How does a binder grip a helical surface where oily side chains sit among glutamates and glutamines? It has to cover the former while leaving the latter with water or polar partners. Here the surface belongs to FliT, the bacterial flagellar chaperone for FliD, and the binder is a nanobody.

Target: MQVTEELNQINELLRRALDCLLTIPAEDEKTDELVSNLQELVSRRQTLLQALIEEVQSPELLEEQLELTATFEQHAKAIRQQRQELLALRSQNKRQVNVYKSIDANR

Starting nanobody: EVQLVESGGGLVQPGRSLTLSCAASGFSGTILQAGWYRQAPGKQRELVAAIFDGKTRYADSVKGRFTISRDNAKNSIYLQMNSLRPEDTALYYCAAVIRDGTIRTYWGQGTQVTVSS

Predicted structure:
């Protein structure tokens, strides 16, 4: 088995995890678990890429995997941006609600 | 045009040291992976040492004797070869995977290392 087969499996898991995170609302409680799982998959993939260099003895075989890395990074960046925007909106809305409830309590 | 130019090869006695240098030029992007490879007559080319994502890897036959390093400011890759043995005799190539718009692999012309009495 081996490095190539495991790499293919990790690539598919990464693709599925990224697709899932792009479609689930950022406030979903499961996004933290999925983000943590994504980070573990990325770390495992990097280990496999290091092993690929040693086993294959040809740097050309890395070209395709490194282009795929760029694609995964682009998708992960989009997910981070979506989550940051939602969390900022939540903080703004929570302050407005709290101010409004404080005014109501003084009535 | 991307160019990798090796230097530092030569004839040395067993037990001596050499430093190989590889100067990379002709691009404005990033070196993603770099390594040294060698090919002895009648044998397949093999990995000697590589740097990828800040980690180094070595062929078992050179561990503890060879050290790969990189100078990002000079776009240069080095191979320090200590305790040289006759079986280290080979043509040594520098190779790098470079992102400059696209990701491509480039090879140097090679520098000969001969370890003999």
């Amino acid at each position: 088995m081996q490095v190539t087969e495991e790499l293919n499996q990790i690539n598919e898991l990464l693709r599925r995890a990224l697709d899932c995170l792009l479609t689930i609302p950022a406030e979903d409680e499961k996004t933290d678990e999925l983000v943590s799982n994504l980070q573990e998959l990325v770390s495992r993939r990097q280990t496999l890429l290091q092993a690929l260099i040693e086993e294959v003895q040809s740097p050309e075989l890395l070209e395709e995997q490194l282009e795929l890395t760029a694609t995964f990074e682009q998708h992960a960046k989009a997910i981070r941006q979506q989550r940051q925007e939602l969390l900022a909106l939540r903080s703004q809305n929570k302050r407005q609600v709290n101010v409004y409830k404080s005014i109501d309590a003084n009535r | 045009e991307v160019q990798l130019v090796e230097s530092g090869g030569g004839l040395v006695q067993p037990g001596r040291s050499l430093t190989l240098s590889c100067a990379a030029s002709g691009f404005s992007g990033t070196i993603l992976q770099a390594g040294w490879y060698r090919q002895a007559p009648g044998k397949q080319r093999e990995l000697v040492a590589a740097i990828f994502d800040g980690k180094t890897r070595y062929a078992d036959s050179v561990k503890g004797r060879f050290t790969i390093s990189r100078d990002n400011a000079k776009n240069s890759i080095y191979l320090q070869m200590n305790s040289l043995r006759p079986e280290d005799t080979a043509l040594y190539y520098c190779a790098a995977v470079i992102r400059d718009g696209t990701i491509r692999t480039y090879w140097g012309q090679g520098t000969q290392v001969t370890v003999s009495s």

Every verdict on binding, like every structure, comes from prediction rather than measurement. Numbering runs sequentially along each chain, not by an antibody scheme. All changes are to the nanobody, and each trial is compared with the working design, the best so far.

## Trial 1

Q: In CDR3, R99 grazes target A70, while T105 rests against target P59 and E60 and hydrogen-bonds to E63. Rate R99Y+T105R: helps, hurts, or neutral?

A: It hurts predicted binding badly. The variant cannot be placed reliably on the target, and this trial does not separate the two changes.

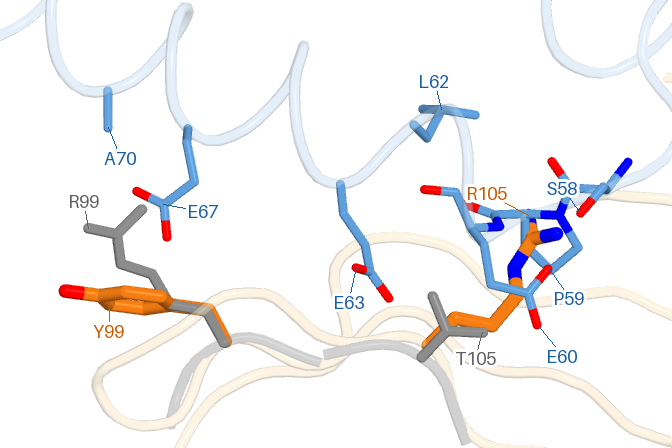
R99Y+T105R laid onto the earlier pose near target P59, E63 and A70, with old side chains gray, new ones orange and target residues blue. Here and below, any dashes link polar atoms that lie close in one sampled model; only those that persist from model to model count as bonds in the text.

## Trial 2

Q: K55 in CDR2 touches target Q50, and I103 in CDR3 lies against target E63, L66 and E67. What's the binding verdict on K55R+I103L?

A: Unfavorable: weaker predicted binding, with no dependable pose. Both changes preserve chemical character, so shape may matter at one position or both.

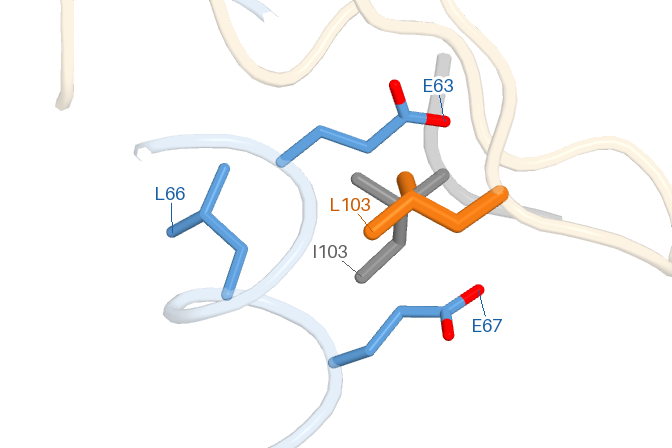
I103L beside target E63, L66 and E67.

## Trial 3

Q: D53 in CDR2 touches and hydrogen-bonds to target Q46. Explain what D53L does to binding.

A: It leaves predicted binding about unchanged and is not kept. Leucine loses the hydrogen bond but touches target Q46 and L49, perhaps an even trade.

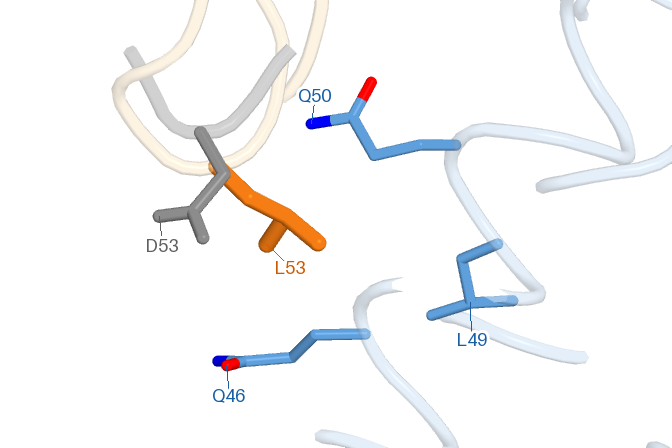
D53L beside target Q46, L49 and Q50.

## Trial 4

Q: F52 in CDR2 nestles among target L49, Q50, I53, L62 and L66, while A95 in CDR3 brushes target P59. Is binding preserved, improved, or reduced following F52Q+A95L?

A: Greatly reduced, the prediction says, and the pose is uncertain. Taking a ring off that oily patch is a likely cause, though the larger leucine could also crowd the interface.

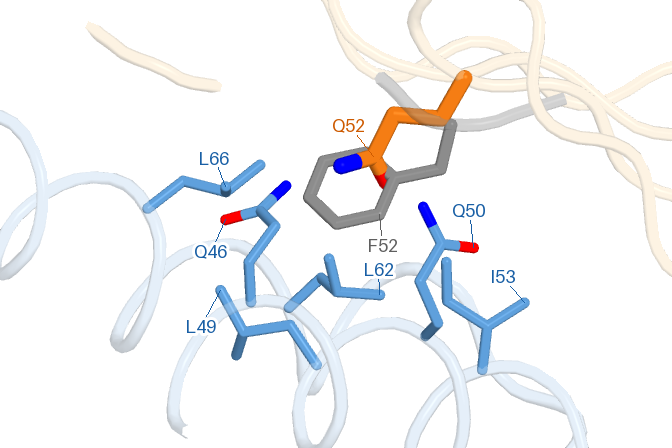
F52Q laid onto the earlier pose among target L49, I53, L62 and L66.

## Trial 5

Q: Binder T105 hydrogen-bonds to target E63, next to P59 and E60. Does T105V help, hurt, or make no difference?

A: It hurts predicted binding severely, leaving no trustworthy pose. Valine is nearly threonine's shape with a methyl replacing the hydroxyl, which suggests the hydroxyl's hydrogen bond matters.

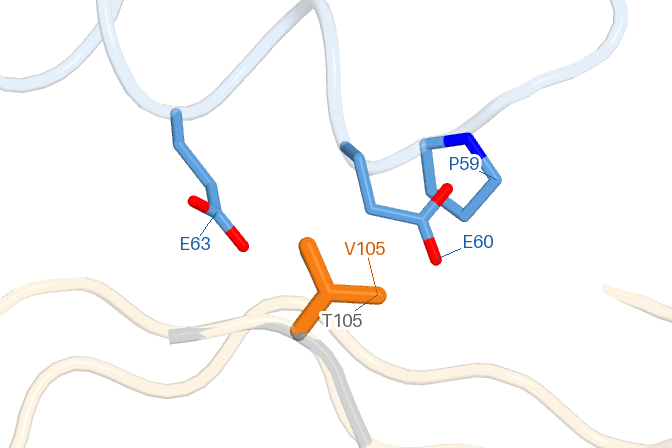
T105V laid onto the earlier pose near target P59, E60 and E63.

## Trial 6

Q: Binder F52 covers the patch around target I53, and V97 in CDR3 touches target P59 and L66. What's the verdict on F52Y+V97K?

A: Unfavorable: much weaker predicted binding, without a settled pose. Both a hydroxyl and a charge can be costly to bury against oily residues, so either change could be responsible.

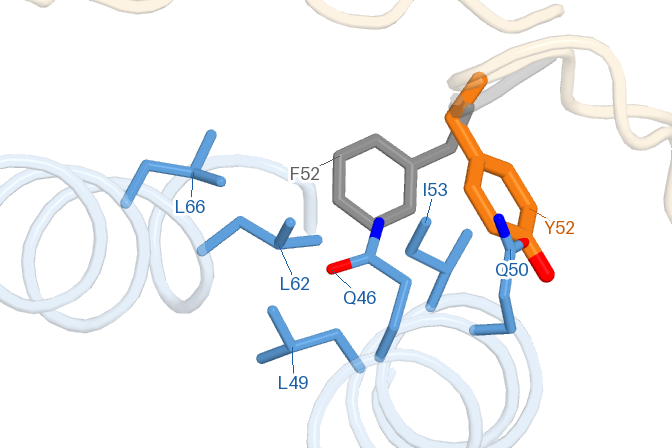
F52Y laid onto the earlier pose among target L49, I53, L62 and L66.

## Trial 7

Q: R104 in CDR3 only skims target E63. Explain what R104L does to binding.

A: It sharply impairs modelled binding, and no reliable pose emerges. So light a contact does not explain the loss, although positive charge may help near this acidic surface.

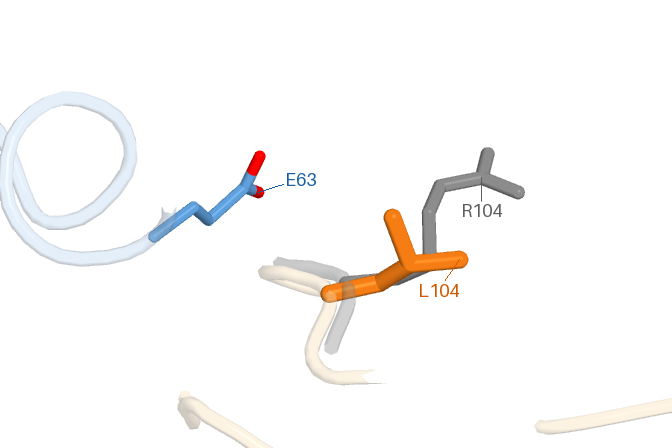
R104L laid onto the earlier pose near target E63.

## Trial 8

Q: Binder T105 meets target P59, E60 and E63. Is binding preserved, improved, or reduced following T105N?

A: Predicted binding is greatly reduced, and the placement is doubtful. Asparagine can also hydrogen-bond, so threonine's particular geometry probably counts as well as its polarity.

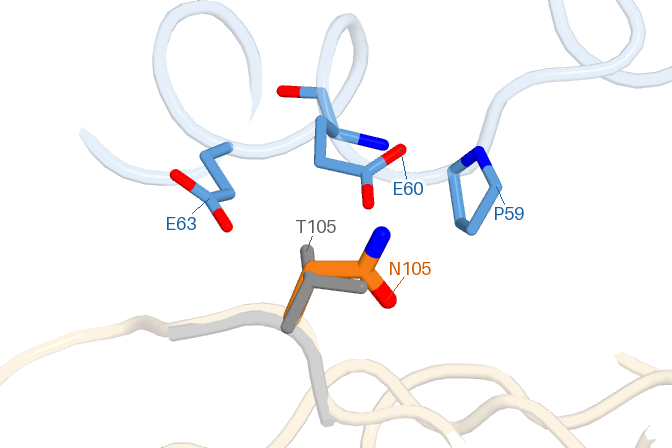
T105N laid onto the earlier pose near target P59, E60 and E63.

## Trial 9

Q: Binder R99 makes glancing contact with target A70. Rate R99Y alone: helps, hurts, or neutral?

A: It hurts computed binding badly, even without T105R, and yields no convincing pose. The contacts do not say why; lost attraction to the target's glutamates is one possibility.

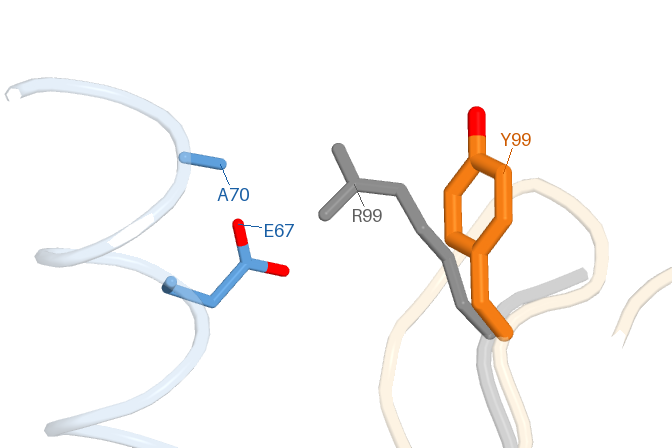
R99Y laid onto the earlier pose near target E67 and A70.

## Trial 10

Q: R57 in CDR2 lies against target Q50 and forms a salt bridge with target E54. What's the binding verdict on R57H?

A: Favorable: much stronger predicted binding, so this variant replaces the start as the working design. H57 hydrogen-bonds to target Q50 and E54, rests against both, and reaches I53. A compact ring that pairs with polar groups while covering an oily one seems to outweigh the salt bridge.

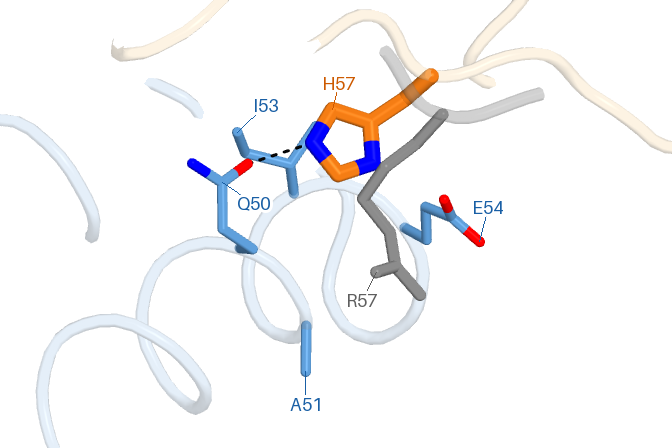
R57H beside target Q50, I53 and E54.

## Trial 11

Q: Q33 in CDR1 touches target L62, and binder V97 now touches target P59 and E63. Explain what Q33Y+V97I does to binding.

A: It enhances predicted binding, and both changes join the working design. Y33 covers target I53, P59 and L62, and I97 meets target P59, L62, E63 and L66, although binder I103 loses contact with target E63. The larger side chains probably fill the oily center better, but neither can be credited alone.

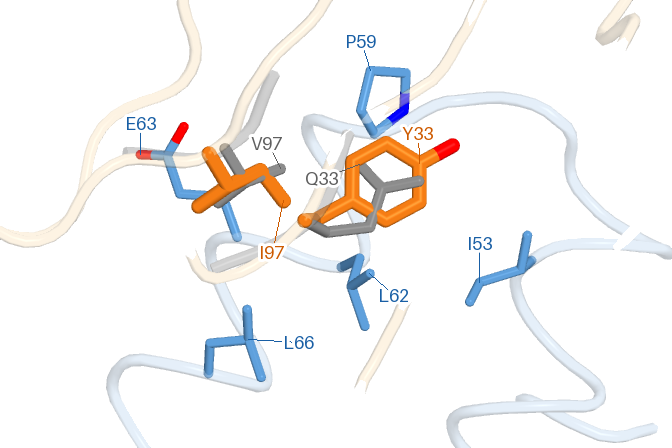
Q33Y+V97I among target I53, P59, L62, E63 and L66.

## Trial 12

Q: L32 in CDR1 leans on target L66, and binder R104 skims target E63. Is binding preserved, improved, or reduced following L32Y+R104S?

A: Preserved in the prediction, and neither change is kept. The contacts stay much the same. Arginine is thus dispensable here, so the R104L loss may reflect leucine itself or the earlier design, rather than charge alone.

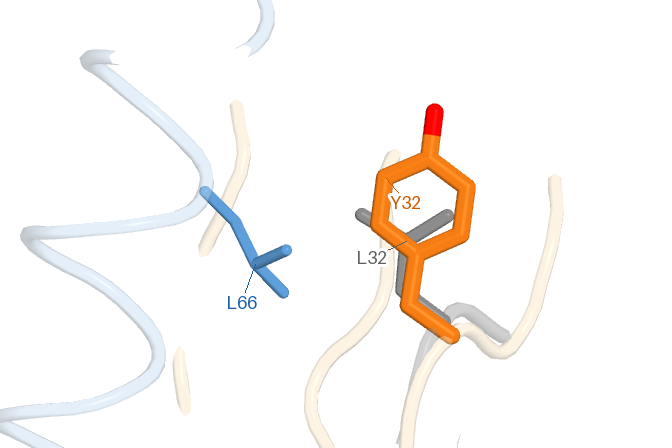
L32Y beside target L66.

## Trial 13

Q: Binder T105 still touches target P59 and E60 and hydrogen-bonds to E63. Rate T105R alone: helps, hurts, or neutral?

A: It hurts predicted binding greatly. R105 forms a salt bridge with target E63 and touches L66, but binder Y33 and I97 lose target P59, and binder L47 loses target I53. The long side chain appears to push the nanobody out of its seat.

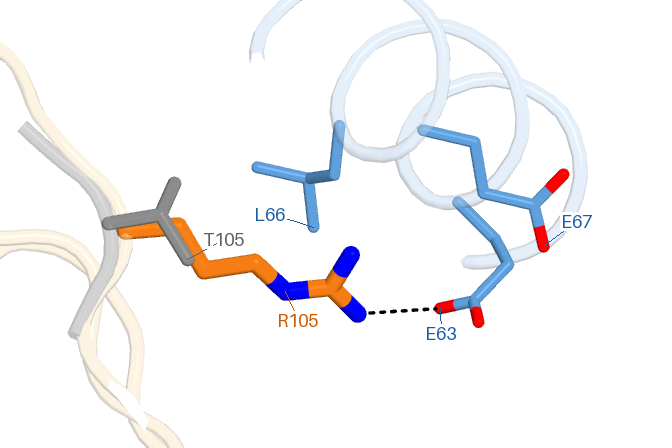
T105R near target E63, L66 and E67, with the old binder laid onto the new pose.

## Trial 14

Q: Binder L32 touches target L66, while binder F52 covers the oily patch and has a backbone hydrogen bond with target Q50. What's the verdict on L32Y+F52R?

A: Unfavorable: far weaker modelled binding. Y32 touches target L66 and A70. R52 hydrogen-bonds to target Q46 and retains L49, I53 and L66, but loses Q50 and L62. Binder H57 also loses target Q50, and binder L47 loses target I53. Since L32Y is tolerated alongside R104S, a charge on the oily patch is the likelier cause.

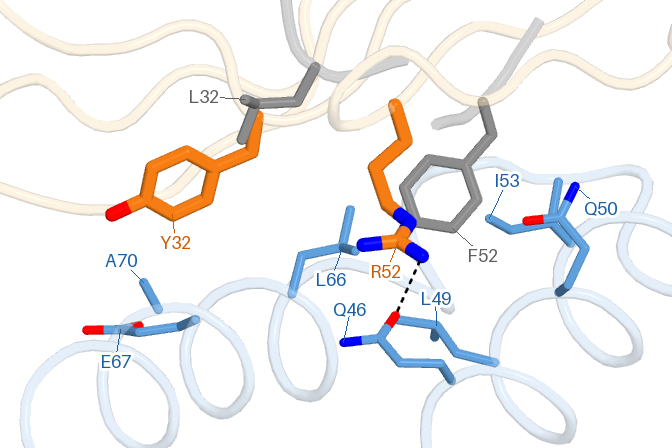
L32Y+F52R among target Q46, L49, I53, L66 and A70.

## Trial 15

Q: A34 in CDR1 has no lasting target contact, and binder K55 touches target Q50. Explain what A34S+K55T does to binding.

A: It leaves predicted binding essentially unchanged and is not adopted. S34 likewise finds no steady partner, and T55 still reaches target Q50, apparently without needing lysine's length.

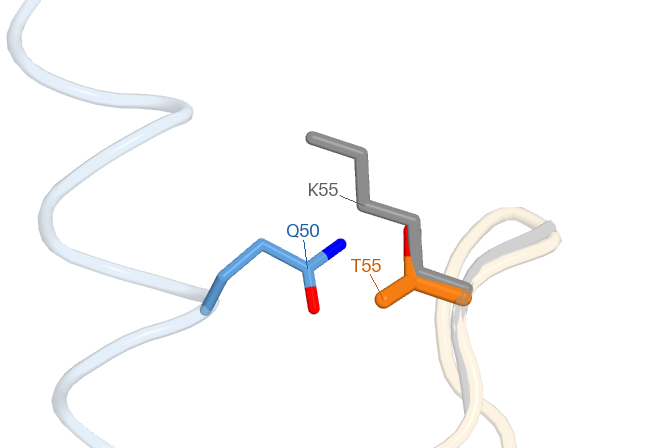
K55T beside target Q50.

## Trial 16

Q: Binder D53 now only brushes target Q46 and Q50, and binder A95 grazes target P59. Is binding preserved, improved, or reduced following D53E+A95G?

A: Predicted binding is preserved, and the working design stands. E53 keeps the faint contacts and G95 has no steady one, suggesting neither position contributes much.

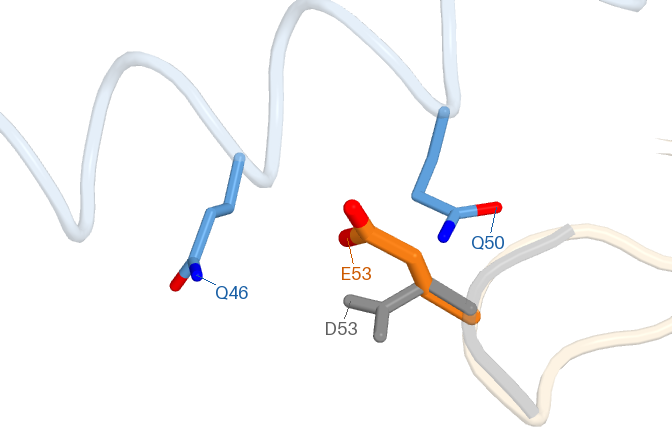
D53E beside target Q46 and Q50.

## Trial 17

Q: Binder D53 lightly touches target Q46 and Q50. Rate D53S: helps, hurts, or neutral?

A: Neutral in the prediction, and not kept. S53 just grazes target Q50, so the negative charge seems unnecessary.

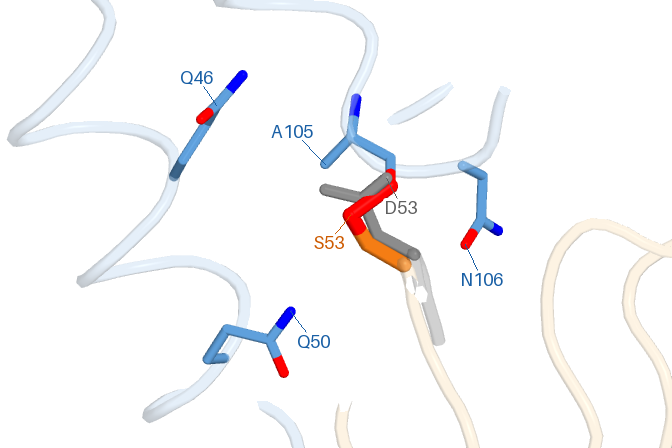
D53S with target Q46, Q50, A105 and N106.

## Trial 18

Q: Binder K55 rests against target Q50. What's the binding verdict on K55E?

A: Indifferent: no real change in predicted binding, so lysine stays. E55 still touches target Q50, a neutral partner that presumably accepts either charge.

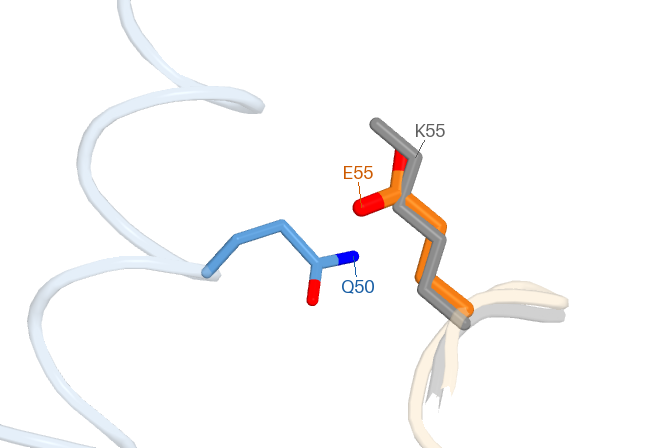
K55E beside target Q50.

## What the target wants

The best design is the start with R57H+Q33Y+V97I. Its predicted binding is far better than the start's, though confidence in the modelled interface is only moderate.

Final nanobody: EVQLVESGGGLVQPGRSLTLSCAASGFSGTILYAGWYRQAPGKQRELVAAIFDGKTHYADSVKGRFTISRDNAKNSIYLQMNSLRPEDTALYYCAAIIRDGTIRTYWGQGTQVTVSS

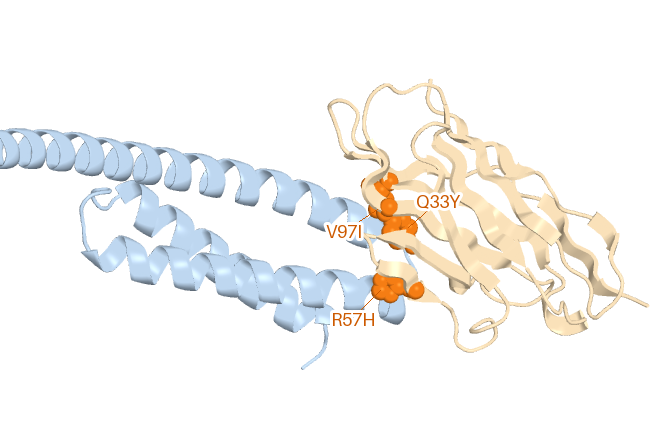
The final complex, with target pale blue, binder pale orange and the side chains changed by R57H+Q33Y+V97I as orange spheres.

The predictions favor aromatic and aliphatic cover for target I53, P59, L62 and L66. Binder F52, Y33 and I97 supply it, supported by L32, I103 and framework Y37, L47 and W107. Around that center they favor compact hydrogen-bonding side chains: H57 for target Q50 and E54, and T105 for target E63. Arginine does worse at both positions despite making a salt bridge.

Binder positions 53 and 55 accept varied chemistry. The predictions argue against replacing T105, against R99Y and R104L and, with less certainty because the changes come in pairs, against K55R+I103L, a more polar residue at 52 or a charge at 97.